The target was a (2Fe-2S) ferredoxin domain-containing protein from Acidobacteriota.

Target sequence: MTRPEKLVAHILVCAHKTCLRQGARDVAKELKQCLRENDLKRRVMLTAVDCLDQCGDGPLAVVYPDGVWYGDLEVEDARRIVEEHIIEGRVVRNRVLCMMRKEDVE

The starting design was an 86-residue minibinder: SEHFRYADKNSPEYKKAAAVMAKAYERVKNGGEFSDEDRKELIAHLEKAAKAGGFRLFEIAALWLKADPGKAKERLERIHRALQRQ

A model of the two together, with the target as the first chain:
């Protein structure tokens, strides 16, 4: 059973018809595989969701709590999201559609 | 500006965990071993630092090193590199 208080991240992947035509199923499959390979399936939740109102920019994924929206995703980007963003704490900048909050930098 | 979580890098827990990690990395880089004893020691310091300061990189590092002892050396190198980019 998933314990939400134990999650380190929650990834939402758009599974709306438009995103699926753009290849979202393969992106989601690769995200799931990468989480499994890195032993993160119990600590990073992957949820397929309906329209995120950005379907022209799909395949889409959103990473919480960070609030990073990714678009135009390819299958290899799924691996980068898990390895670079989740594990190493470094955003995959060339796929960022927007950020809900800018990082504080000084 | 590249990361979403900041820890108190001045805390003794952070400094100790980082130091233990750096020492293990240098040994491995010079052809030494990363023993099960070394791995468990590092995990303990990472968990203590994550609990004290809430630093997600250390929490994930501890989980990752704990999950598969056979990949611990590779994962140590990855985590150390990620920390250096903080």
């Amino acid at each position: 059973m998933t314990r939400p208080e134990k999650l380190v991240a929650h990834i939402l992947v758009c599974a709306h018809k438009t995103c699926l035509r753009q290849g979202a199923r393969d992106v989601a499959k690769e995200l799931k595989q990468c989480l499994r390979e890195n032993d993160l399936k119990r600590r990073v939740m992957l949820t397929a969701v309906d329209c995120l109102d950005q379907c022209g920019d799909g395949p889409l994924a959103v990473v919480y709590p960070d609030g990073v929206w990714y678009g135009d995703l390819e299958v290899e980007d799924a691996r980068r999201i898990v390895e670079e963003h989740i594990i190493e704490g470094r955003v995959v900048r060339n796929r960022v559609l927007c950020m809900m909050r800018k990082e504080d930098v000084e | 500006s590249e990361h979403f979580r900041y820890a108190d890098k001045n805390s003794p827990e952070y400094k100790k965990a980082a130091a233990v990690m750096a020492k293990a990395y240098e040994r491995v880089k010079n052809g030494g071993e990363f023993s099960d004893e070394d791995r468990k020691e590092l995990i303990a310091h990472l968990e203590k630092a994550a609990k004290a300061g809430g630093f997600r990189l250390f929490e994930i590092a501890a989980l990752w090193l704990k999950a598969d002892p056979g990949k611990a050396k590779e994962r140590l190198e990855r985590i150390h590199r990620a920390l250096q980019r903080q």

The target's site combined hydrophobic side chains (V8, V68, I86, I87, V91, M99) with acidic ones (E37, D39, D66, E83, E88) and arginines (R43, R90, R93). The binder faced it with its N-terminal loop, helices 3 and 4, and the loop between them. All structures and binding effects described here were model predictions, not experimental findings. Each mutant was compared with the reference, the best design up to that point.

## Mutant 1: R5Y + W64Q

Binder R5, in the N-terminal loop, had no steady target contact, while W64 in helix 3 packed against target N38 and I87 and hydrogen-bonded to the N38 backbone. The mutant outperformed the start in silico and became the reference. Y5 hydrogen-bonded to the backbone of target H85 and I86 and lay against E88 and G89. Q64 kept the backbone bond, and binder K71 gained one to target E37. The tyrosine may have anchored the loop, though its effect was not isolated.

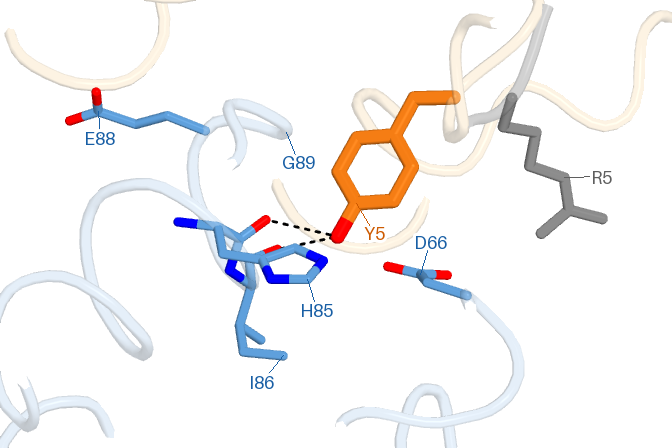
R5Y near target H85, I86, E88 and G89, with the old side chain gray, the new one orange and target residues blue. These views use one predicted model apiece and draw its polar contacts as dashes; the description keeps to bonds found in a majority of the models.

## Mutant 2: L63F + R85Y

Binder L63 in helix 3 rested on target R43, and R85 in helix 4 sat near the like charge of target R90. This pair underperformed in silico and was dropped. F63 still rested on R43, while Y85 only grazed R90. Any relief of repulsion was apparently outweighed, but the contacts did not show by what.

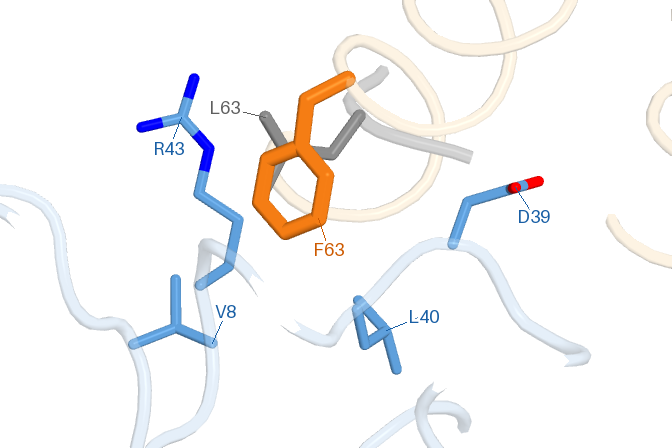
L63F beside target V8, D39, L40 and R43.

## Mutant 3: K71E + R78F

Binder K71, in the loop after helix 3, hydrogen-bonded to the backbone of target E37, and R78 in helix 4 packed against target E88. The mutant underperformed severely in silico and was discarded. No reliable binding arrangement emerged. Removing two positive charges and adding a negative one probably suited this acidic surface poorly.

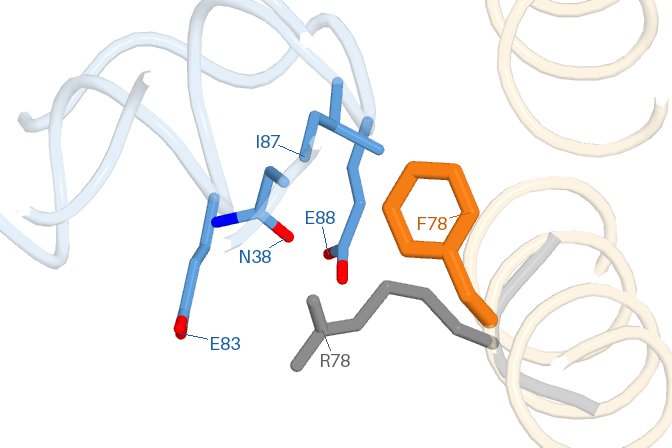
R78F overlaid on the reference pose, with target N38, E83, I87 and E88.

## Mutant 4: R56V + R75K

Binder R56 in helix 3 formed a salt bridge with target D66. R75 in helix 4 formed another with target D39 and hydrogen-bonded to the E37 backbone. In silico, the pair underperformed by a wide margin, so the reference stood. The model could not place the binder with confidence. Valine cannot form a salt bridge, and lysine may not have matched arginine's reach to two partners; either could have been responsible.

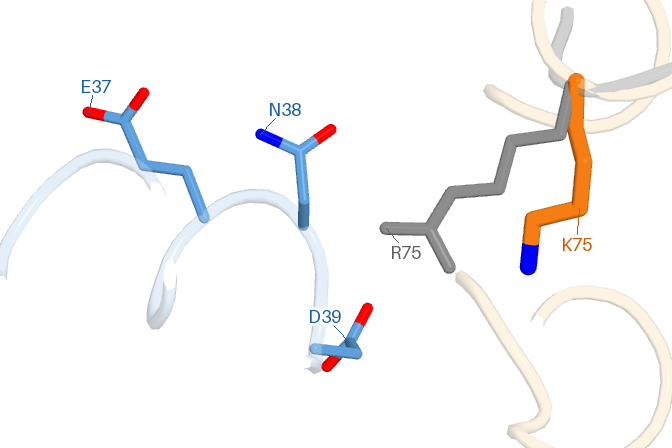
R75K superimposed on the reference pose near target E37, N38 and D39.

## Mutant 5: E59L + R85F

Binder E59 in helix 3 lay against target V8, and R85 remained near target R90. The combination underperformed in silico and was not kept. L59 still touched V8, whereas F85 had no lasting contact. Neither hydrophobic residue found a new partner, so both may have given up charge for little return.

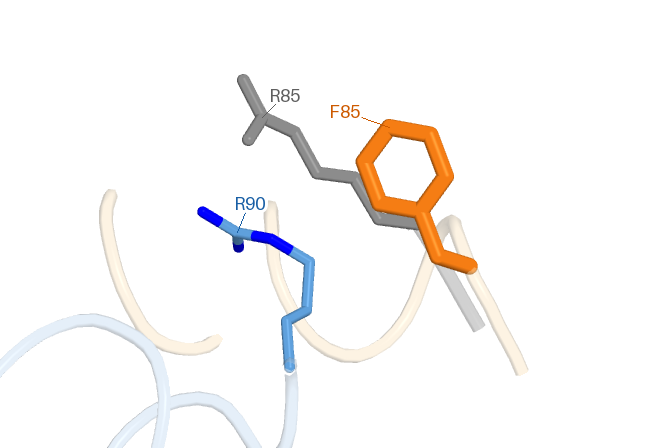
R85F and target R90.

## Mutant 6: R56K + L63I

Binder R56 paired with target D66, and L63 packed against target R43. This mutant outperformed the reference in silico and replaced it. K56 left D66 to pack against target V8 and hydrogen-bond to its backbone, while I63 stayed on R43. Lysine's new placement or isoleucine's branched shape may have fitted better, but the two were not separated.

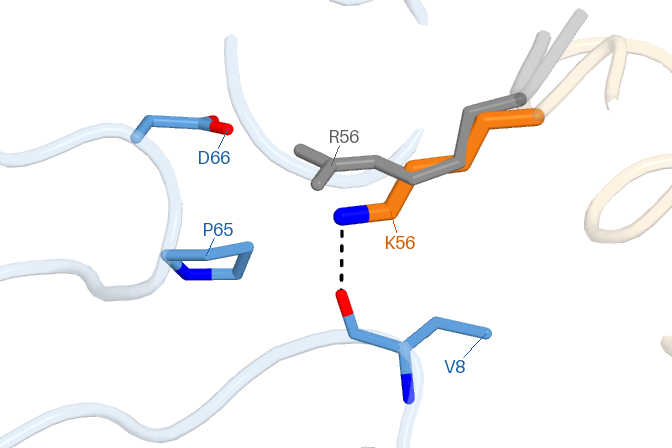
R56K with target V8, P65 and D66.

## Mutant 7: E2D

Binder E2, in the N-terminal loop, touched target M99. The mutant roughly matched the reference in silico and was not adopted. D2 instead packed against target V91 and formed a salt bridge with R93. The shorter acid seemed to exchange one peripheral contact for others of similar worth.

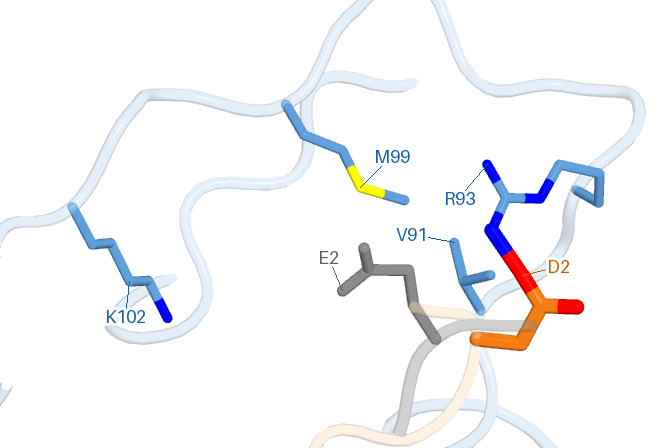
E2D among target V91, R93, M99 and K102.

## Mutant 8: K71I

Binder K71 donated a hydrogen bond to the backbone of target E37. With this single substitution, the design underperformed sharply in silico, and lysine was retained. I71 made no steady contact, and binder L57 lost its packing on target E88, although K56 gained a salt bridge with target D66. The position probably needed a long, positively charged donor beside the acidic patch, which would also fit the earlier mutant containing K71E.

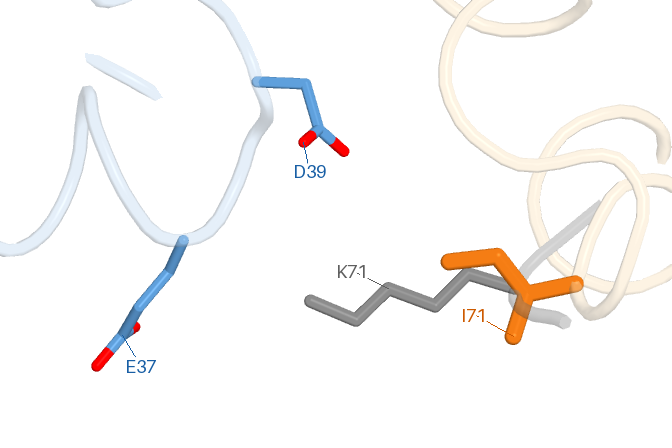
K71I near target E37 and D39.

## Mutant 9: D68N

Binder D68, just after helix 3, sat close to the like charge of target D39. The substitution outperformed the reference in silico and was carried forward. N68 hydrogen-bonded to D39, while binder E59 lost its packing on target V8. Swapping a carboxylate for a similarly sized amide likely turned repulsion into attraction.

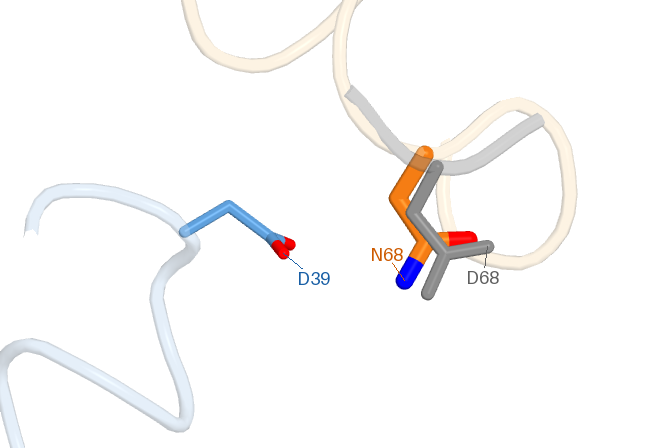
D68N facing target D39.

## Mutant 10: F4Y + K71E

Binder F4, in the N-terminal loop, packed against target D66, V68, H85, V91 and M99 and shared a backbone hydrogen bond with G89. Binder K71 still bonded to the target E37 backbone. The mutant underperformed heavily in silico and was set aside. Y4 merely brushed target D66 and I86, E71 had no stable partner, and binder Y5 and R75 lost contacts. The added hydroxyl may have fitted poorly, but losing K71 had already proved costly by itself.

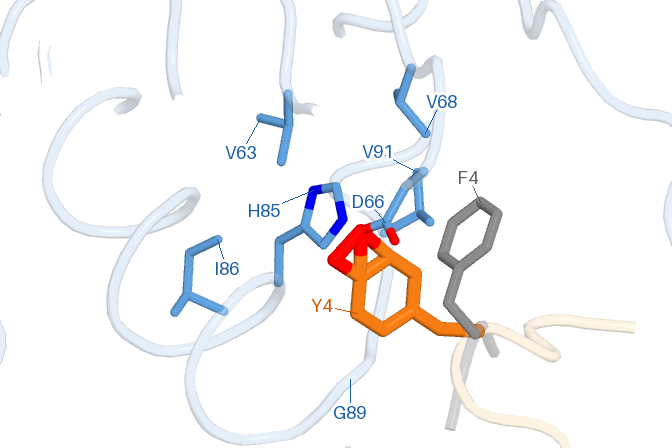
F4Y with target D66, V68, H85, I86, G89 and V91.

## Mutant 11: A67D + R85L

Binder A67 in helix 3 packed against target D39. R85, still near target R90, now also formed a salt bridge with E88. The pair underperformed greatly in silico, leaving the reference unchanged. The binder shifted: D67 paired with target R43, L85 lost steady contact, and binder F4 and Y5 both separated from target H85. An acid beside D39 may have forced the move, and new contacts along helix 3 and the following loop apparently did not compensate.

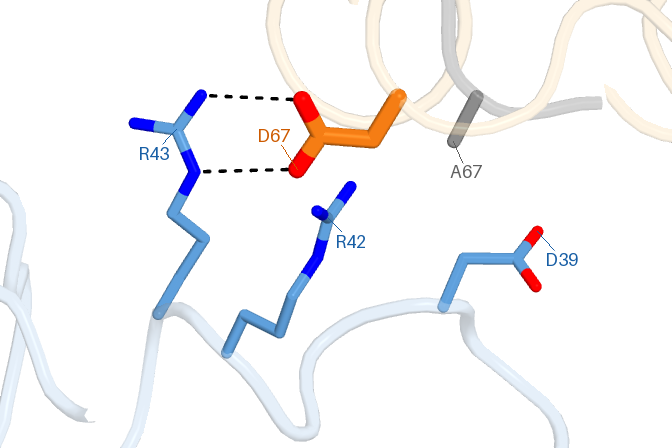
A67D near target D39, R42 and R43.

## Mutant 12: Q64L

Binder Q64 hydrogen-bonded to the backbone of target N38 and touched I87. In silico, the mutant performed about as well as the reference, and glutamine stayed. L64 packed against target L40 and I87, while binder R75 lost its packing on target N38. Hydrophobic contact plausibly offset the missing hydrogen bond.

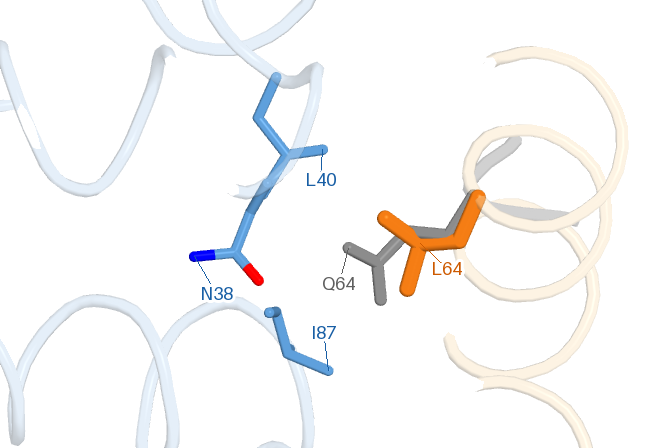
Q64L beside target N38, L40 and I87.

## Mutant 13: E2F + R85W

Binder E2 now packed against target V91, shared a backbone hydrogen bond with it and formed a salt bridge with R93. Binder R85 paired with target E88, close to R90. These substitutions underperformed markedly in silico and were dropped. F2 settled on target D66, V68, V91 and E103, binder F4 lost target V68, H85 and V91, and W85 found no steady partner. The two phenylalanines may have competed for one patch, and both original salt bridges were gone.

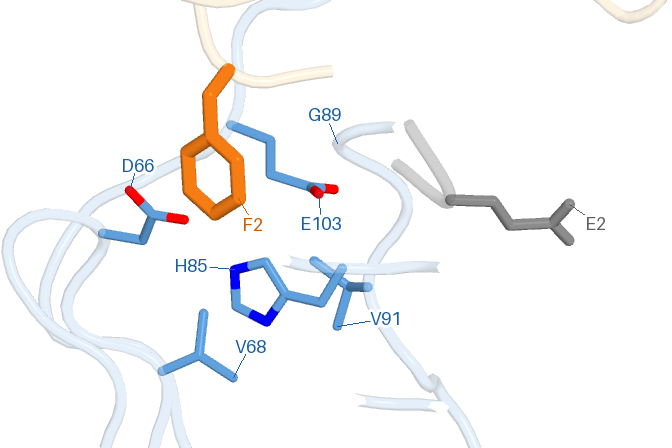
E2F with target D66, V68, H85, G89, V91 and E103, the old binder overlaid on the new pose.

## Mutant 14: I60L + A67N

In helix 3, binder I60 packed against target V8 and A67 against target D39. The mutant underperformed drastically in silico and was not pursued. Its position on the target was uncertain. As with A67D, a larger residue may have crowded D39, although leucine's different branching could also have mattered.

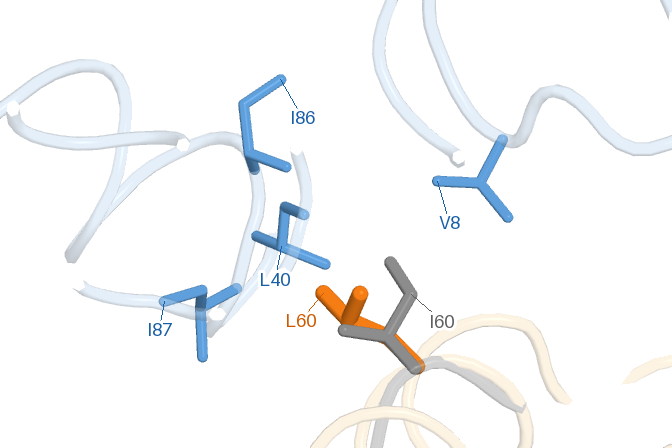
I60L laid onto the reference pose, with target V8, L40, I86 and I87.

## Mutant 15: H3R + N68H

Binder H3, in the N-terminal loop, rested on target R90, and N68 hydrogen-bonded to target D39. Together, the substitutions underperformed substantially in silico, and neither was kept. R3 only skimmed target E103 and D104, H68 hardly reached D39, and binder L57 lost target E88. Arginine may have been repelled by R90, while histidine seemed unable to reproduce the amide's bond.

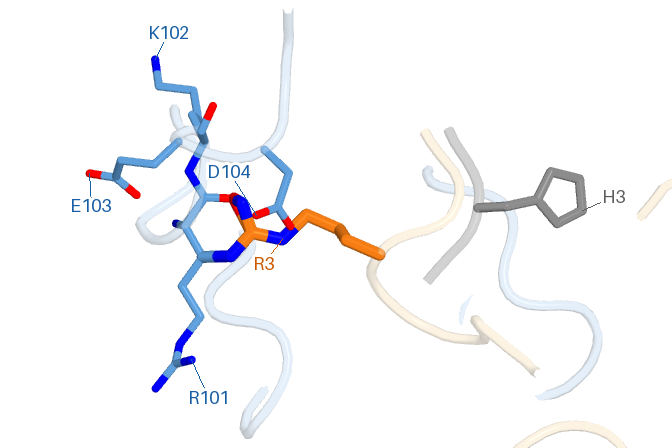
H3R near target R101, K102, E103 and D104, the old binder superimposed on the new pose.

## Mutant 16: F4L

Binder F4 lay against target D66, V68, H85, V91 and M99, with a backbone hydrogen bond to G89. The leucine mutant outperformed the reference in silico and took its place. L4 kept these contacts except M99 and added packing on G89. Binder E59 regained target V8 and I60 regained target I86, though Y5 lost target E88. A smaller hydrophobic residue probably let the loop and helix 3 seat better together.

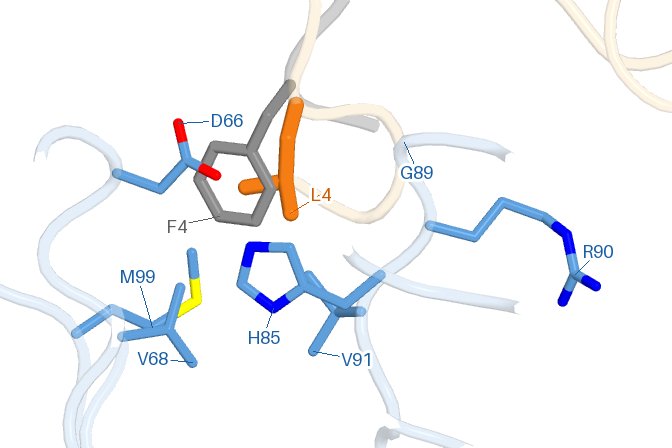
F4L among target D66, V68, H85, G89, R90, V91 and M99.

## The resulting design

The best design carried F4L + R5Y + R56K + L63I + W64Q + D68N. It far outperformed the start in silico, and its interface was predicted with confidence.

Final sequence: SEHLYYADKNSPEYKKAAAVMAKAYERVKNGGEFSDEDRKELIAHLEKAAKAGGFKLFEIAAIQLKANPGKAKERLERIHRALQRQ

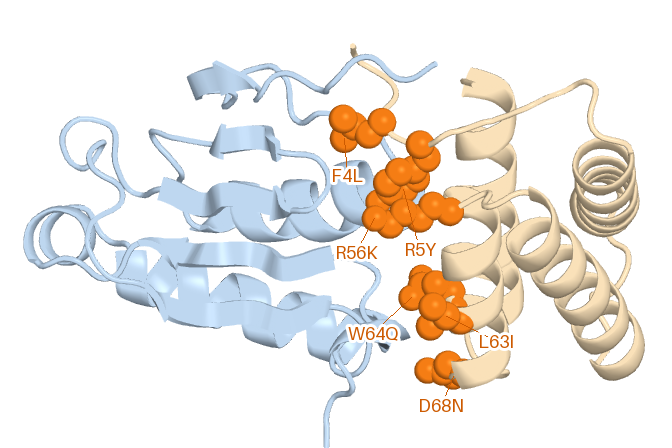
The final complex, with the target pale blue, the binder pale orange and side chains differing from the start as orange spheres.

The predictions favored leucine over phenylalanine at binder position 4, against target V68 and V91. They also favored designs with Y5 bonding to the target H85 and I86 backbone, and with K56, I60 and I63 lining target V8, I86 and R43. Position 64 accepted glutamine or leucine, and position 2 either acid.

Facing target E37, D39 and E88, the predictions favored positive charges and hydrogen-bond donors. Single substitutions supported lysine at binder position 71 and asparagine over aspartate at 68. Paired substitutions suggested, less firmly, keeping arginines at 75, 78 and 85 and a small residue at 67. The features to avoid, by these predictions, were acids beside the target's acidic patch, a second aromatic competing with position 4, and hydrophobic replacements for the basic residues that reached it.